The starting design was a 125-residue nanobody directed at the 2'-5' RNA ligase of Brachybacterium sp. UMB0905. It sat on the target mainly through CDR2, with CDR1, CDR3 and a short piece of framework around the edges.

Target sequence, possibly one domain of the protein: MMESGDQLTETVLLLAVPAAEPVVRQHRRELDRSAADGIPAHLTVVYPFKPLEEISEADHERLARIGREHVCLHVEGIRTAWFGDQVLFVEVKAPEEVHALTLDVASAFPEHPPYSGDVPLAQIVPHLTVGAGAPVAALRTAARAVDGALPFSQEVRAMELWAGPPVEGRAQPARWSRVRSYALGS

Starting nanobody: QVQLQESGGGTVQPGGSLKLSCSAAPETIVGFFLIGWFRQAPGQEREFVAGILTIGLYTYYADSVKGRFTISRDNAMNAVYLQMNSVKAEDTAVYYCAASRENRVLTTPEDYDYWGQGTQVTVSS

The predicted pose of the binder on its target:
Amino acid sequence: MMESGDQLTETVLLLAVPAAEPVVRQHRRELDRSAADGIPAHLTVVYPFKPLEEISEADHERLARIGREHVCLHVEGIRTAWFGDQVLFVEVKAPEEVHALTLDVASAFPEHPPYSGDVPLAQIVPHLTVGAGAPVAALRTAARAVDGALPFSQEVRAMELWAGPPVEGRAQPARWSRVRSYALGS
Amino acid sequence: QVQLQESGGGTVQPGGSLKLSCSAAPETIVGFFLIGWFRQAPGQEREFVAGILTIGLYTYYADSVKGRFTISRDNAMNAVYLQMNSVKAEDTAVYYCAASRENRVLTTPEDYDYWGQGTQVTVSS
């Protein structure tokens, strides 16, 4: 029987969006687990990705090549939106370019599909989460504040690899950190 | 056409455990936006128990079952599960699996398009 201490370090490939921080940071701190883990405002490329301990230098080089094959992304946060009434996010203009990056990474690493394969690749919607798992009234209050501060605009120049303790089964936040950055092409 | 089939119901003592399963076979469970478990006791309306909002891997639970029940899915087995631990008499009900392919409200039965026939869970001392 494997002990719980044998869990590998989880990773995510993401696009950091610093221009979103003045709009969403205070809300994310209260409403979004990933902010408590130290992850900045972002768009997810692939989560979960390959466990950190299993990422080879060849894997890093493959990710770097993928990054160079994509141009820098212009991302505009335009309005709040919802998955169900449970997840508040900022809808972005330019989802096609973000989606294309997700598809290339998923093709290169088919054993680590986005969301463990629970969502067909064609149905993945790029989004910038503000809150999830909080009371709906708190999320609705945040939505009004965020809508009043939109839009924001960001030129994204890199895809980032972040790593930390597994999220599932944890009661307490635990620090995630950036491990690697892969430049996008010009 | 999607048909959901529950299994695993039965009689269990208070404090015991039971695992319910839901199959969409021959259809896949991949591509559903909402997956949920609901329950209905005689003379009552269906109430939300647990659900998955599939984008982002989010799970939600009714307050009455938090910490006792766990919803999960296994795409390889084409199944959704409800693990029921520390069961109480008030958990006695018919349990239904439900799903929708659309972005709708997770906790509202009317927002689900596909339903199973139900499986009885009876908690008796």

All structures and outcomes here were computed, and none was checked by experiment. Numbering runs sequentially along each chain and follows no antibody scheme.

The nanobody's CDR2, from Leu53 to Tyr60, lay across target residues Phe83, Gln86, Val87, Tyr115, Asp118, Val125 and Ala132. In CDR3, Asn103 and Val105 met the target's Trp82 to Asp85 stretch. Framework residues Arg73 and Asn75 reached the loop carrying target Asp118, and Val30 of CDR1 rested on target Pro120. Every mutation below is in the nanobody, and each variant was built on and compared with the best design so far, which I'll call the reference.

The first variant changed Gly56 to Asp in CDR2, where the glycine only grazed target Tyr115. Predicted affinity was essentially unchanged, and the starting design remained the reference. The aspartate lay against target Val87 and binder Leu57 found target Tyr47, but neighbouring residues lost touch with target Val125, Asp118 and Val87. Gains and losses may simply have cancelled.

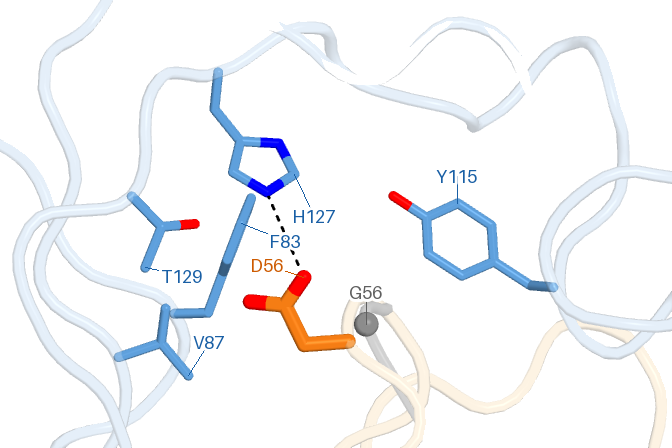
Gly56 to Asp near target Phe83, Val87, Tyr115 and His127, with the old side chain in gray, the new one in orange and target residues in blue. Here and below, any dashes link polar atoms that lie close in one sampled model; the text goes by what most predictions agree on, which may be fewer bonds.

Next came Gly31 to Arg in CDR1, at a position that brushed target Asp118, Pro120 and Gln123. This variant ranked lower and was dropped. The arginine made only a glancing contact with Gln123 and no salt bridge to Asp118, so it probably added bulk and charge for little return.

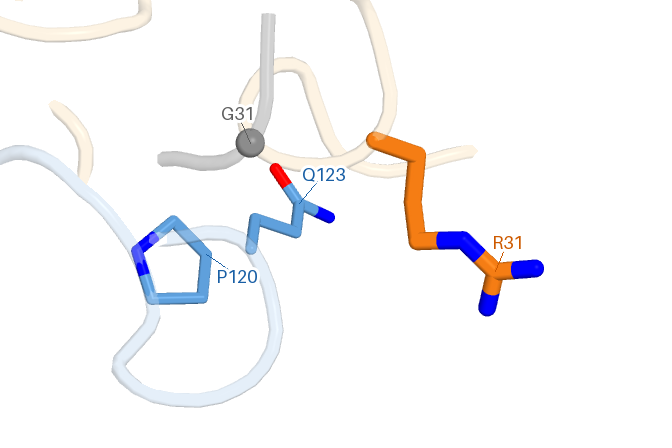
Gly31 to Arg beside target Pro120 and Gln123.

Tyr58 to Phe removed the hydroxyl from a CDR2 ring that rested on target Val87 and Ala132. The variant ranked about level with the reference and was not adopted. The ring now met target Gln86 and Gly133. Binder Gly31 and Thr54 picked up contacts with target Asp118, while Leu57 traded Asp118 for Tyr47 and Ile55 left Val125. The hydroxyl appeared dispensable.

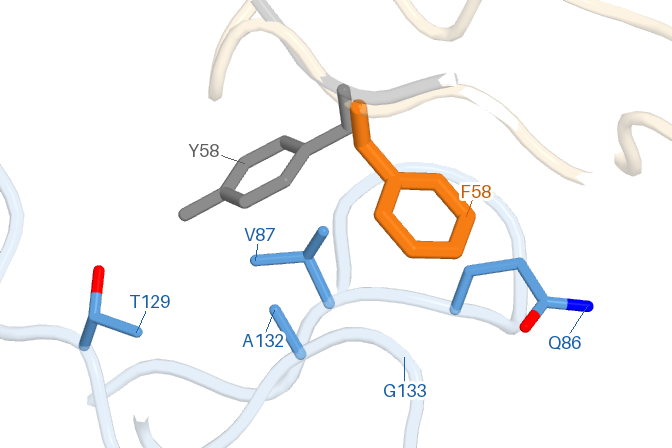
Tyr58 to Phe among target Gln86, Val87, Ala132 and Gly133.

In CDR3, Val105 to Ser replaced a hydrophobic side chain that leaned on target Asp85. The mutation was predicted to stabilize the complex, and this variant became the reference. Serine hydrogen-bonded to Asp85, although binder Asn75 lost its bond to the backbone of target Gly117. A carboxylate is likely better served by a polar neighbour than by valine's methyl groups.

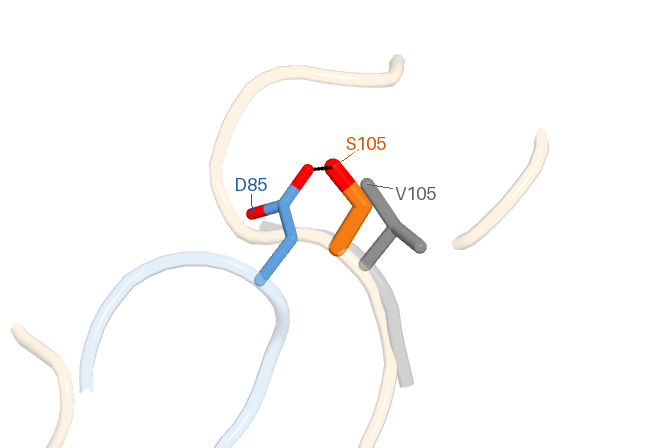
Val105 to Ser next to target Asp85.

With Ser105 in place, Gly56 to Ile put a branched hydrocarbon where there had been only that faint contact with target Tyr115. Predicted affinity rose, and Ile56 was carried forward. It nestled against target Phe83, Val87 and Tyr115, and binder Leu53, Ile55 and Tyr58 gained contacts with target Gly84, Gln123 and Gln86, respectively. Filling this hydrophobic hollow apparently outweighed losing the salt bridge from binder Arg73 to target Asp118 and the contact from Leu53 to Val87.

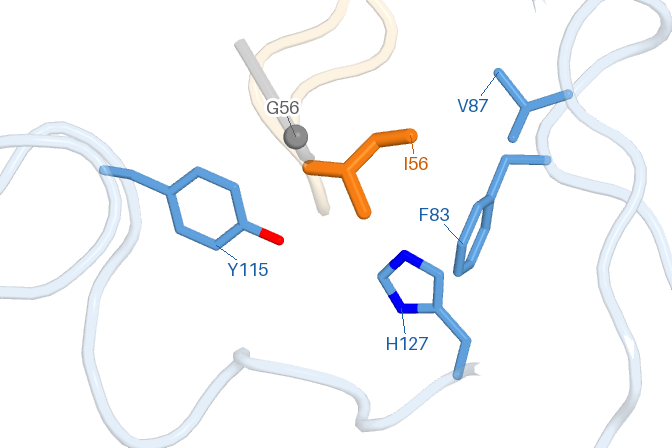
Gly56 to Ile among target Phe83, Val87, Tyr115 and His127.

A double variant combined Asn103 to Thr with Ser105 to Tyr in CDR3. The asparagine had hydrogen-bonded to the backbone of target Trp82 and Gly84, and the serine to Asp85. The variant was expected to be a much weaker binder and was discarded. Its placement on the target was too uncertain to read contacts from. Disturbing both polar anchors may have loosened CDR3, but neither mutation can be blamed individually.

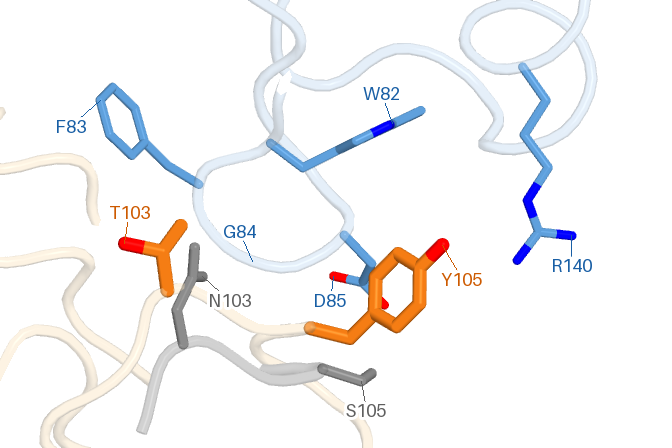
Asn103 to Thr and Ser105 to Tyr, shown with target Trp82, Phe83, Gly84 and Asp85.

Ser105 to His, on its own, exchanged the hydroxyl bonded to target Asp85 for an imidazole. Predicted affinity held steady, so serine stayed. Histidine lay against Asp85 without a hydrogen bond. That particular bond was evidently not essential, and what serine and histidine had over valine may have been polarity in general.

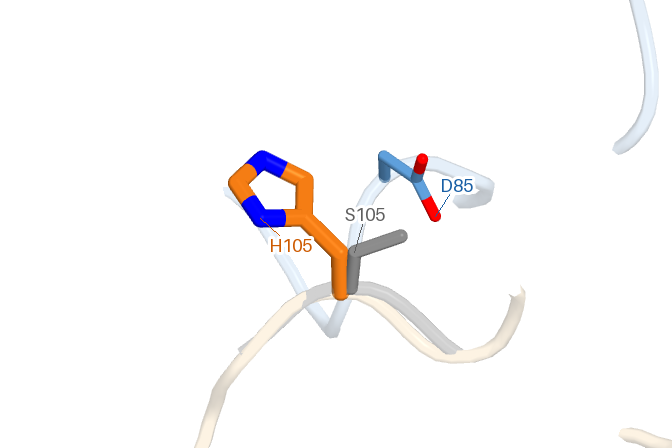
Ser105 to His beside target Asp85.

Back in CDR2, Ile55 to Leu reshaped a side chain touching target Phe83, Gln123 and Val125. The ranking hardly moved, and the reference kept isoleucine. Leucine retained only the Phe83 contact, which suggests that this ring mattered more to position 55 than the two outlying residues did.

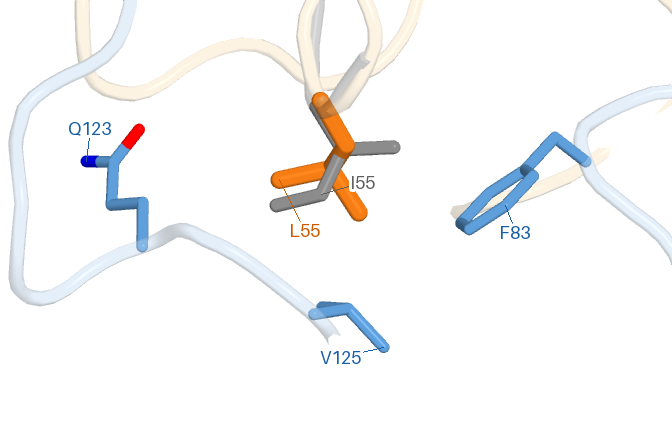
Ile55 to Leu with target Phe83, Gln123 and Val125.

Asn103 to Tyr together with Ser105 to Ile replaced the side chains bonded to the target's Trp82 and Gly84 backbone and to Asp85. This variant ranked far lower and was set aside. The model could not settle on a reliable binding arrangement. Tyrosine is unlikely to reproduce the compact bonding of an amide, and isoleucine put hydrocarbon back beside a charge, but their separate effects are unknown.

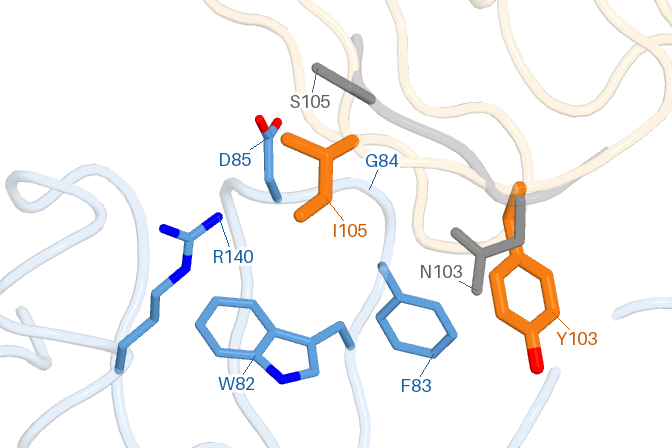
Asn103 to Tyr and Ser105 to Ile, laid onto the earlier design's pose near target Trp82, Phe83, Gly84 and Asp85.

Asn103 to Asp kept the shape of the side chain that bonded to target Trp82 and Gly84 while making it acidic. The mutation was expected to reduce affinity and was not kept. Aspartate held the Gly84 backbone bond and touched Phe83, but the Trp82 bond disappeared. Binder Leu53 also left Gly84, and new contacts from Tyr60 to target Gly133 and from the Leu106 backbone to Asp85 did not compensate. An amide can both donate and accept hydrogen bonds, whereas a carboxylate only accepts, which probably explains the drop. Negative charge near Asp85 may have contributed.

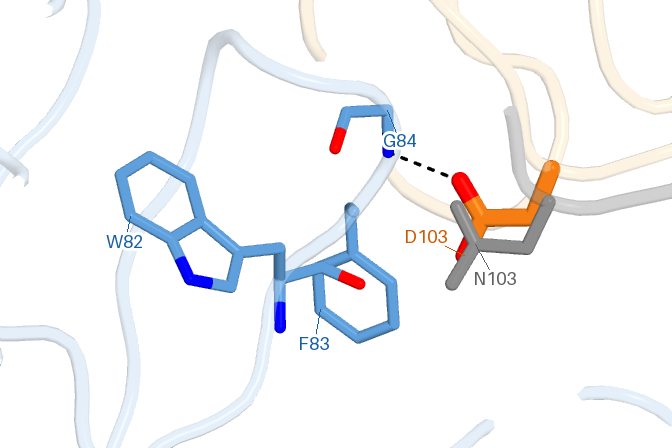
Asn103 to Asp against target Trp82, Phe83 and Gly84.

Leu53 to Ile moved the branch point of a CDR2 residue lying on target Phe83 and Gly84. It made no clear difference to predicted affinity, and leucine remained. Isoleucine kept Phe83 and touched Gln86 in place of Gly84, while binder Ile56 slipped off target Tyr115. Either branched hydrocarbon seemed adequate here.

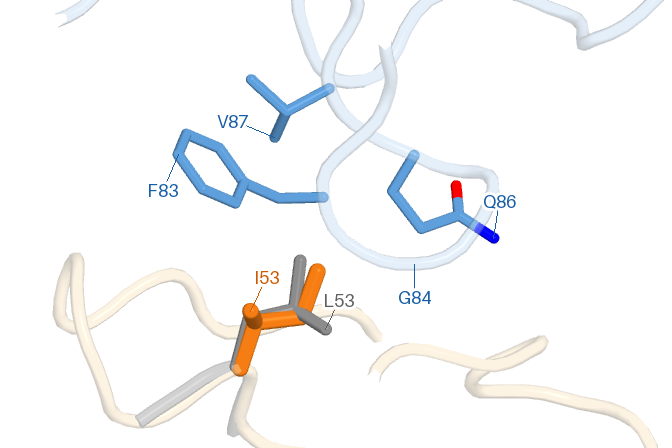
Leu53 to Ile near target Phe83, Gly84, Gln86 and Val87.

Another variant paired Leu53 to Glu with Leu57 to Phe. The first leucine had covered target Phe83 and Gly84, and the second Tyr115 and Asp118. Predicted affinity fell sharply, and the pair was rejected. Glu53 touched only Phe83, and Phe57 only Asp118. Binder Ile55 lost target Gln123 and Asn75 lost its bond to the Asp118 backbone, though CDR3 made more contact with Asp85. A charge against an aromatic ring and a ring against a charge both look like poor matches, and either could have been responsible.

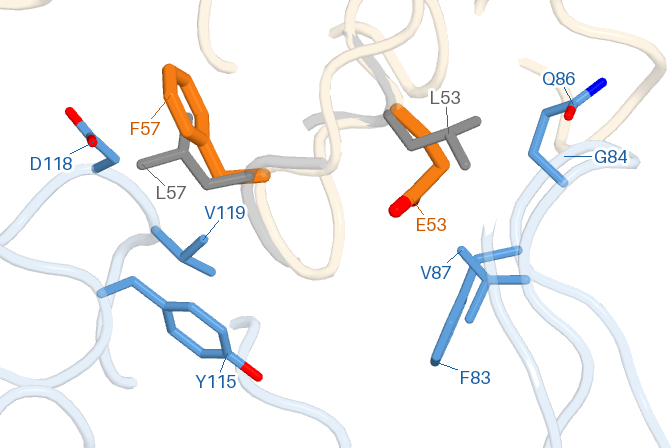
Leu53 to Glu and Leu57 to Phe, with target Phe83, Gly84, Tyr115 and Asp118.

Ile56 to Met plus Ser105 to Tyr altered both the residue seated among target Phe83, Val87 and Tyr115 and the one bonded to Asp85. The combination was predicted to destabilize the complex greatly, so the reference stood. Methionine kept Phe83 and Val87 but reached His127 instead of Tyr115, and tyrosine lay on Gly84 and Asp85 with no hydrogen bond. Nearby contacts shuffled, and binder Asn75 again lost the Asp118 backbone. Either side chain may have been too long for its site.

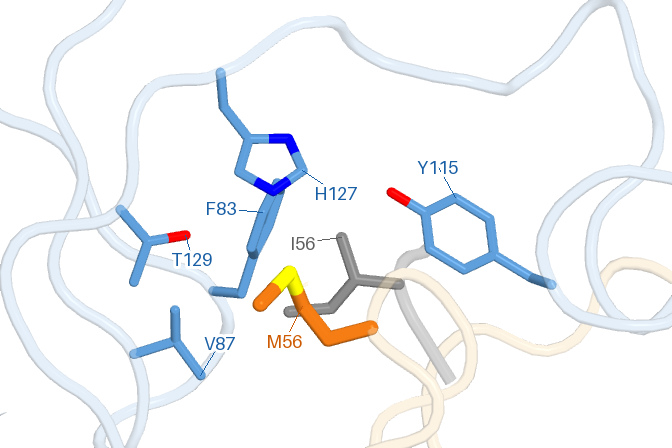
Ile56 to Met, one of this variant's two mutations, among target Phe83, Val87, Tyr115 and His127.

Leu53 to Met put an unbranched chain at the position over target Phe83 and Gly84. This variant was expected to be a weaker binder and went no further. Methionine touched Phe83 and Gln86, and binder Ile56 lost Tyr115, just as with isoleucine at 53, so those changes do not explain the result. This time binder Asn103 also gained Phe83, and Asn75 lost its bond to the Asp118 backbone. That loss, or methionine's flexibility, may have been the cost.

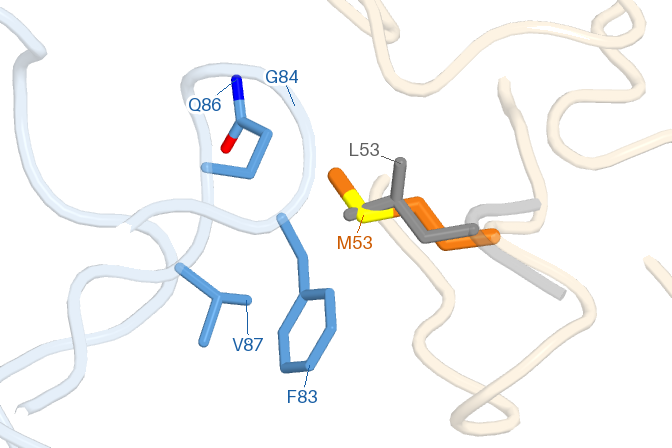
Leu53 to Met near target Phe83, Gly84, Gln86 and Val87.

Ile56 to Phe brought an aromatic ring to the hollow formed by target Phe83, Val87 and Tyr115. It ranked far below the reference, which kept isoleucine. Like methionine at this position, phenylalanine contacted Phe83, Val87 and His127 and gave up Tyr115, and binder Leu53 came away from target Gly84. The hollow probably could not take so large and rigid a group comfortably.

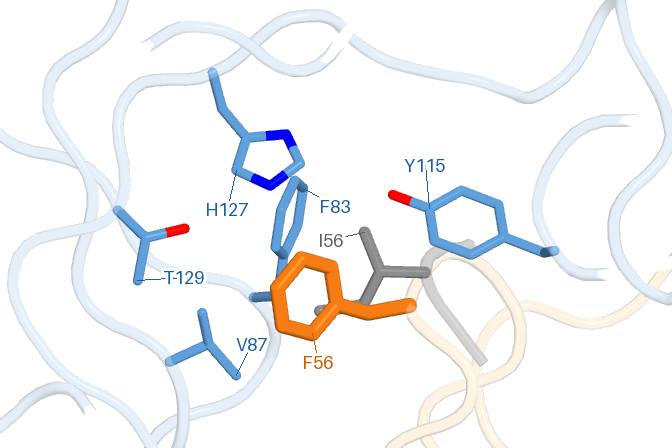
Ile56 to Phe among target Phe83, Val87, Tyr115 and His127.

Leu57 to Ser was then combined with Tyr58 to Phe. The leucine had touched target Tyr115 and Asp118, while the tyrosine by now lay on Gln86 and Val87 and hydrogen-bonded to the Gly133 backbone. Together the mutations were expected to enhance affinity, and the variant became the reference. Ser57 kept Tyr115, and Phe58 sat on Gln86, Val87 and Ala132. Binder Tyr60 reached target Gly133 and Arg73 returned to Asp118, while Leu53 left Gly84. Taking a hydrophobic side chain away from Asp118 may have helped. Still, the earlier neutral result for Phe58 came in a different background, so the gain belongs to the pair.

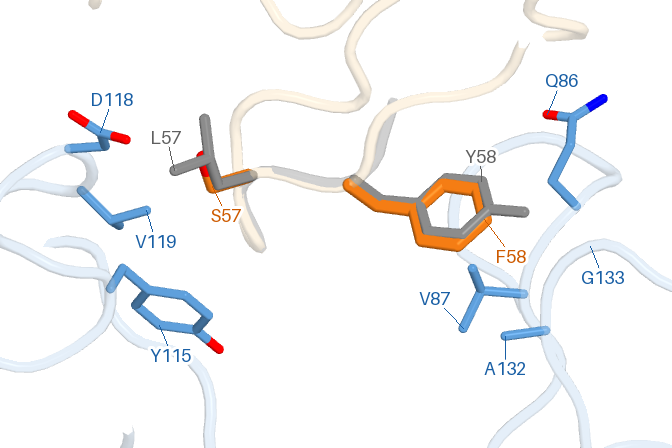
Leu57 to Ser and Tyr58 to Phe, with target Gln86, Val87, Tyr115, Asp118, Ala132 and Gly133.

That variant was the best overall, carrying Gly56 to Ile, Leu57 to Ser, Tyr58 to Phe and Val105 to Ser. It ranked far higher than the starting design, and its interface was predicted with confidence.

Final nanobody: QVQLQESGGGTVQPGGSLKLSCSAAPETIVGFFLIGWFRQAPGQEREFVAGILTIISFTYYADSVKGRFTISRDNAMNAVYLQMNSVKAEDTAVYYCAASRENRSLTTPEDYDYWGQGTQVTVSS

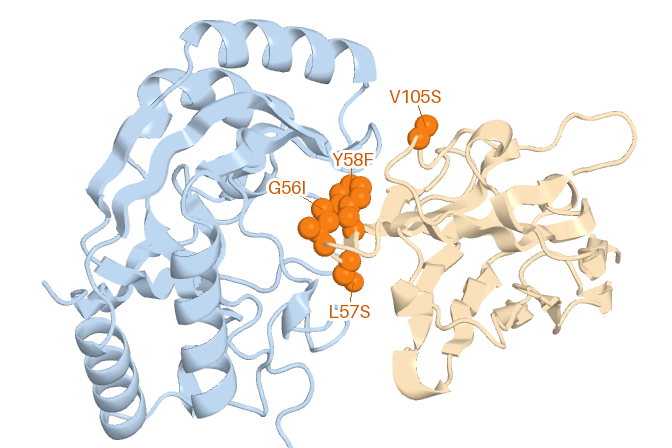
The whole final complex, with the target in pale blue, the nanobody in pale orange and the side chains that differ from the start as orange spheres.

For this target, the predictions favored covering the hydrophobic patch around its Phe83, Val87 and Tyr115 with medium, branched side chains: isoleucine at binder position 56, and leucine or isoleucine at 53 and 55. Next to these, they favored serine at 57 together with phenylalanine at 58, the ring lying over target Gln86, Val87 and Ala132. The rim called for polar partners, with Asn103 bonding to the target's Trp82 and Gly84 backbone, serine or histidine at 105 beside Asp85, and framework Arg73 and Asn75 holding the Asp118 backbone. They disfavored phenylalanine at 56, methionine at 53, arginine at 31 and aspartate at 103, and both attempts to replace Asn103 and Ser105 together cost the design its confidently predicted pose.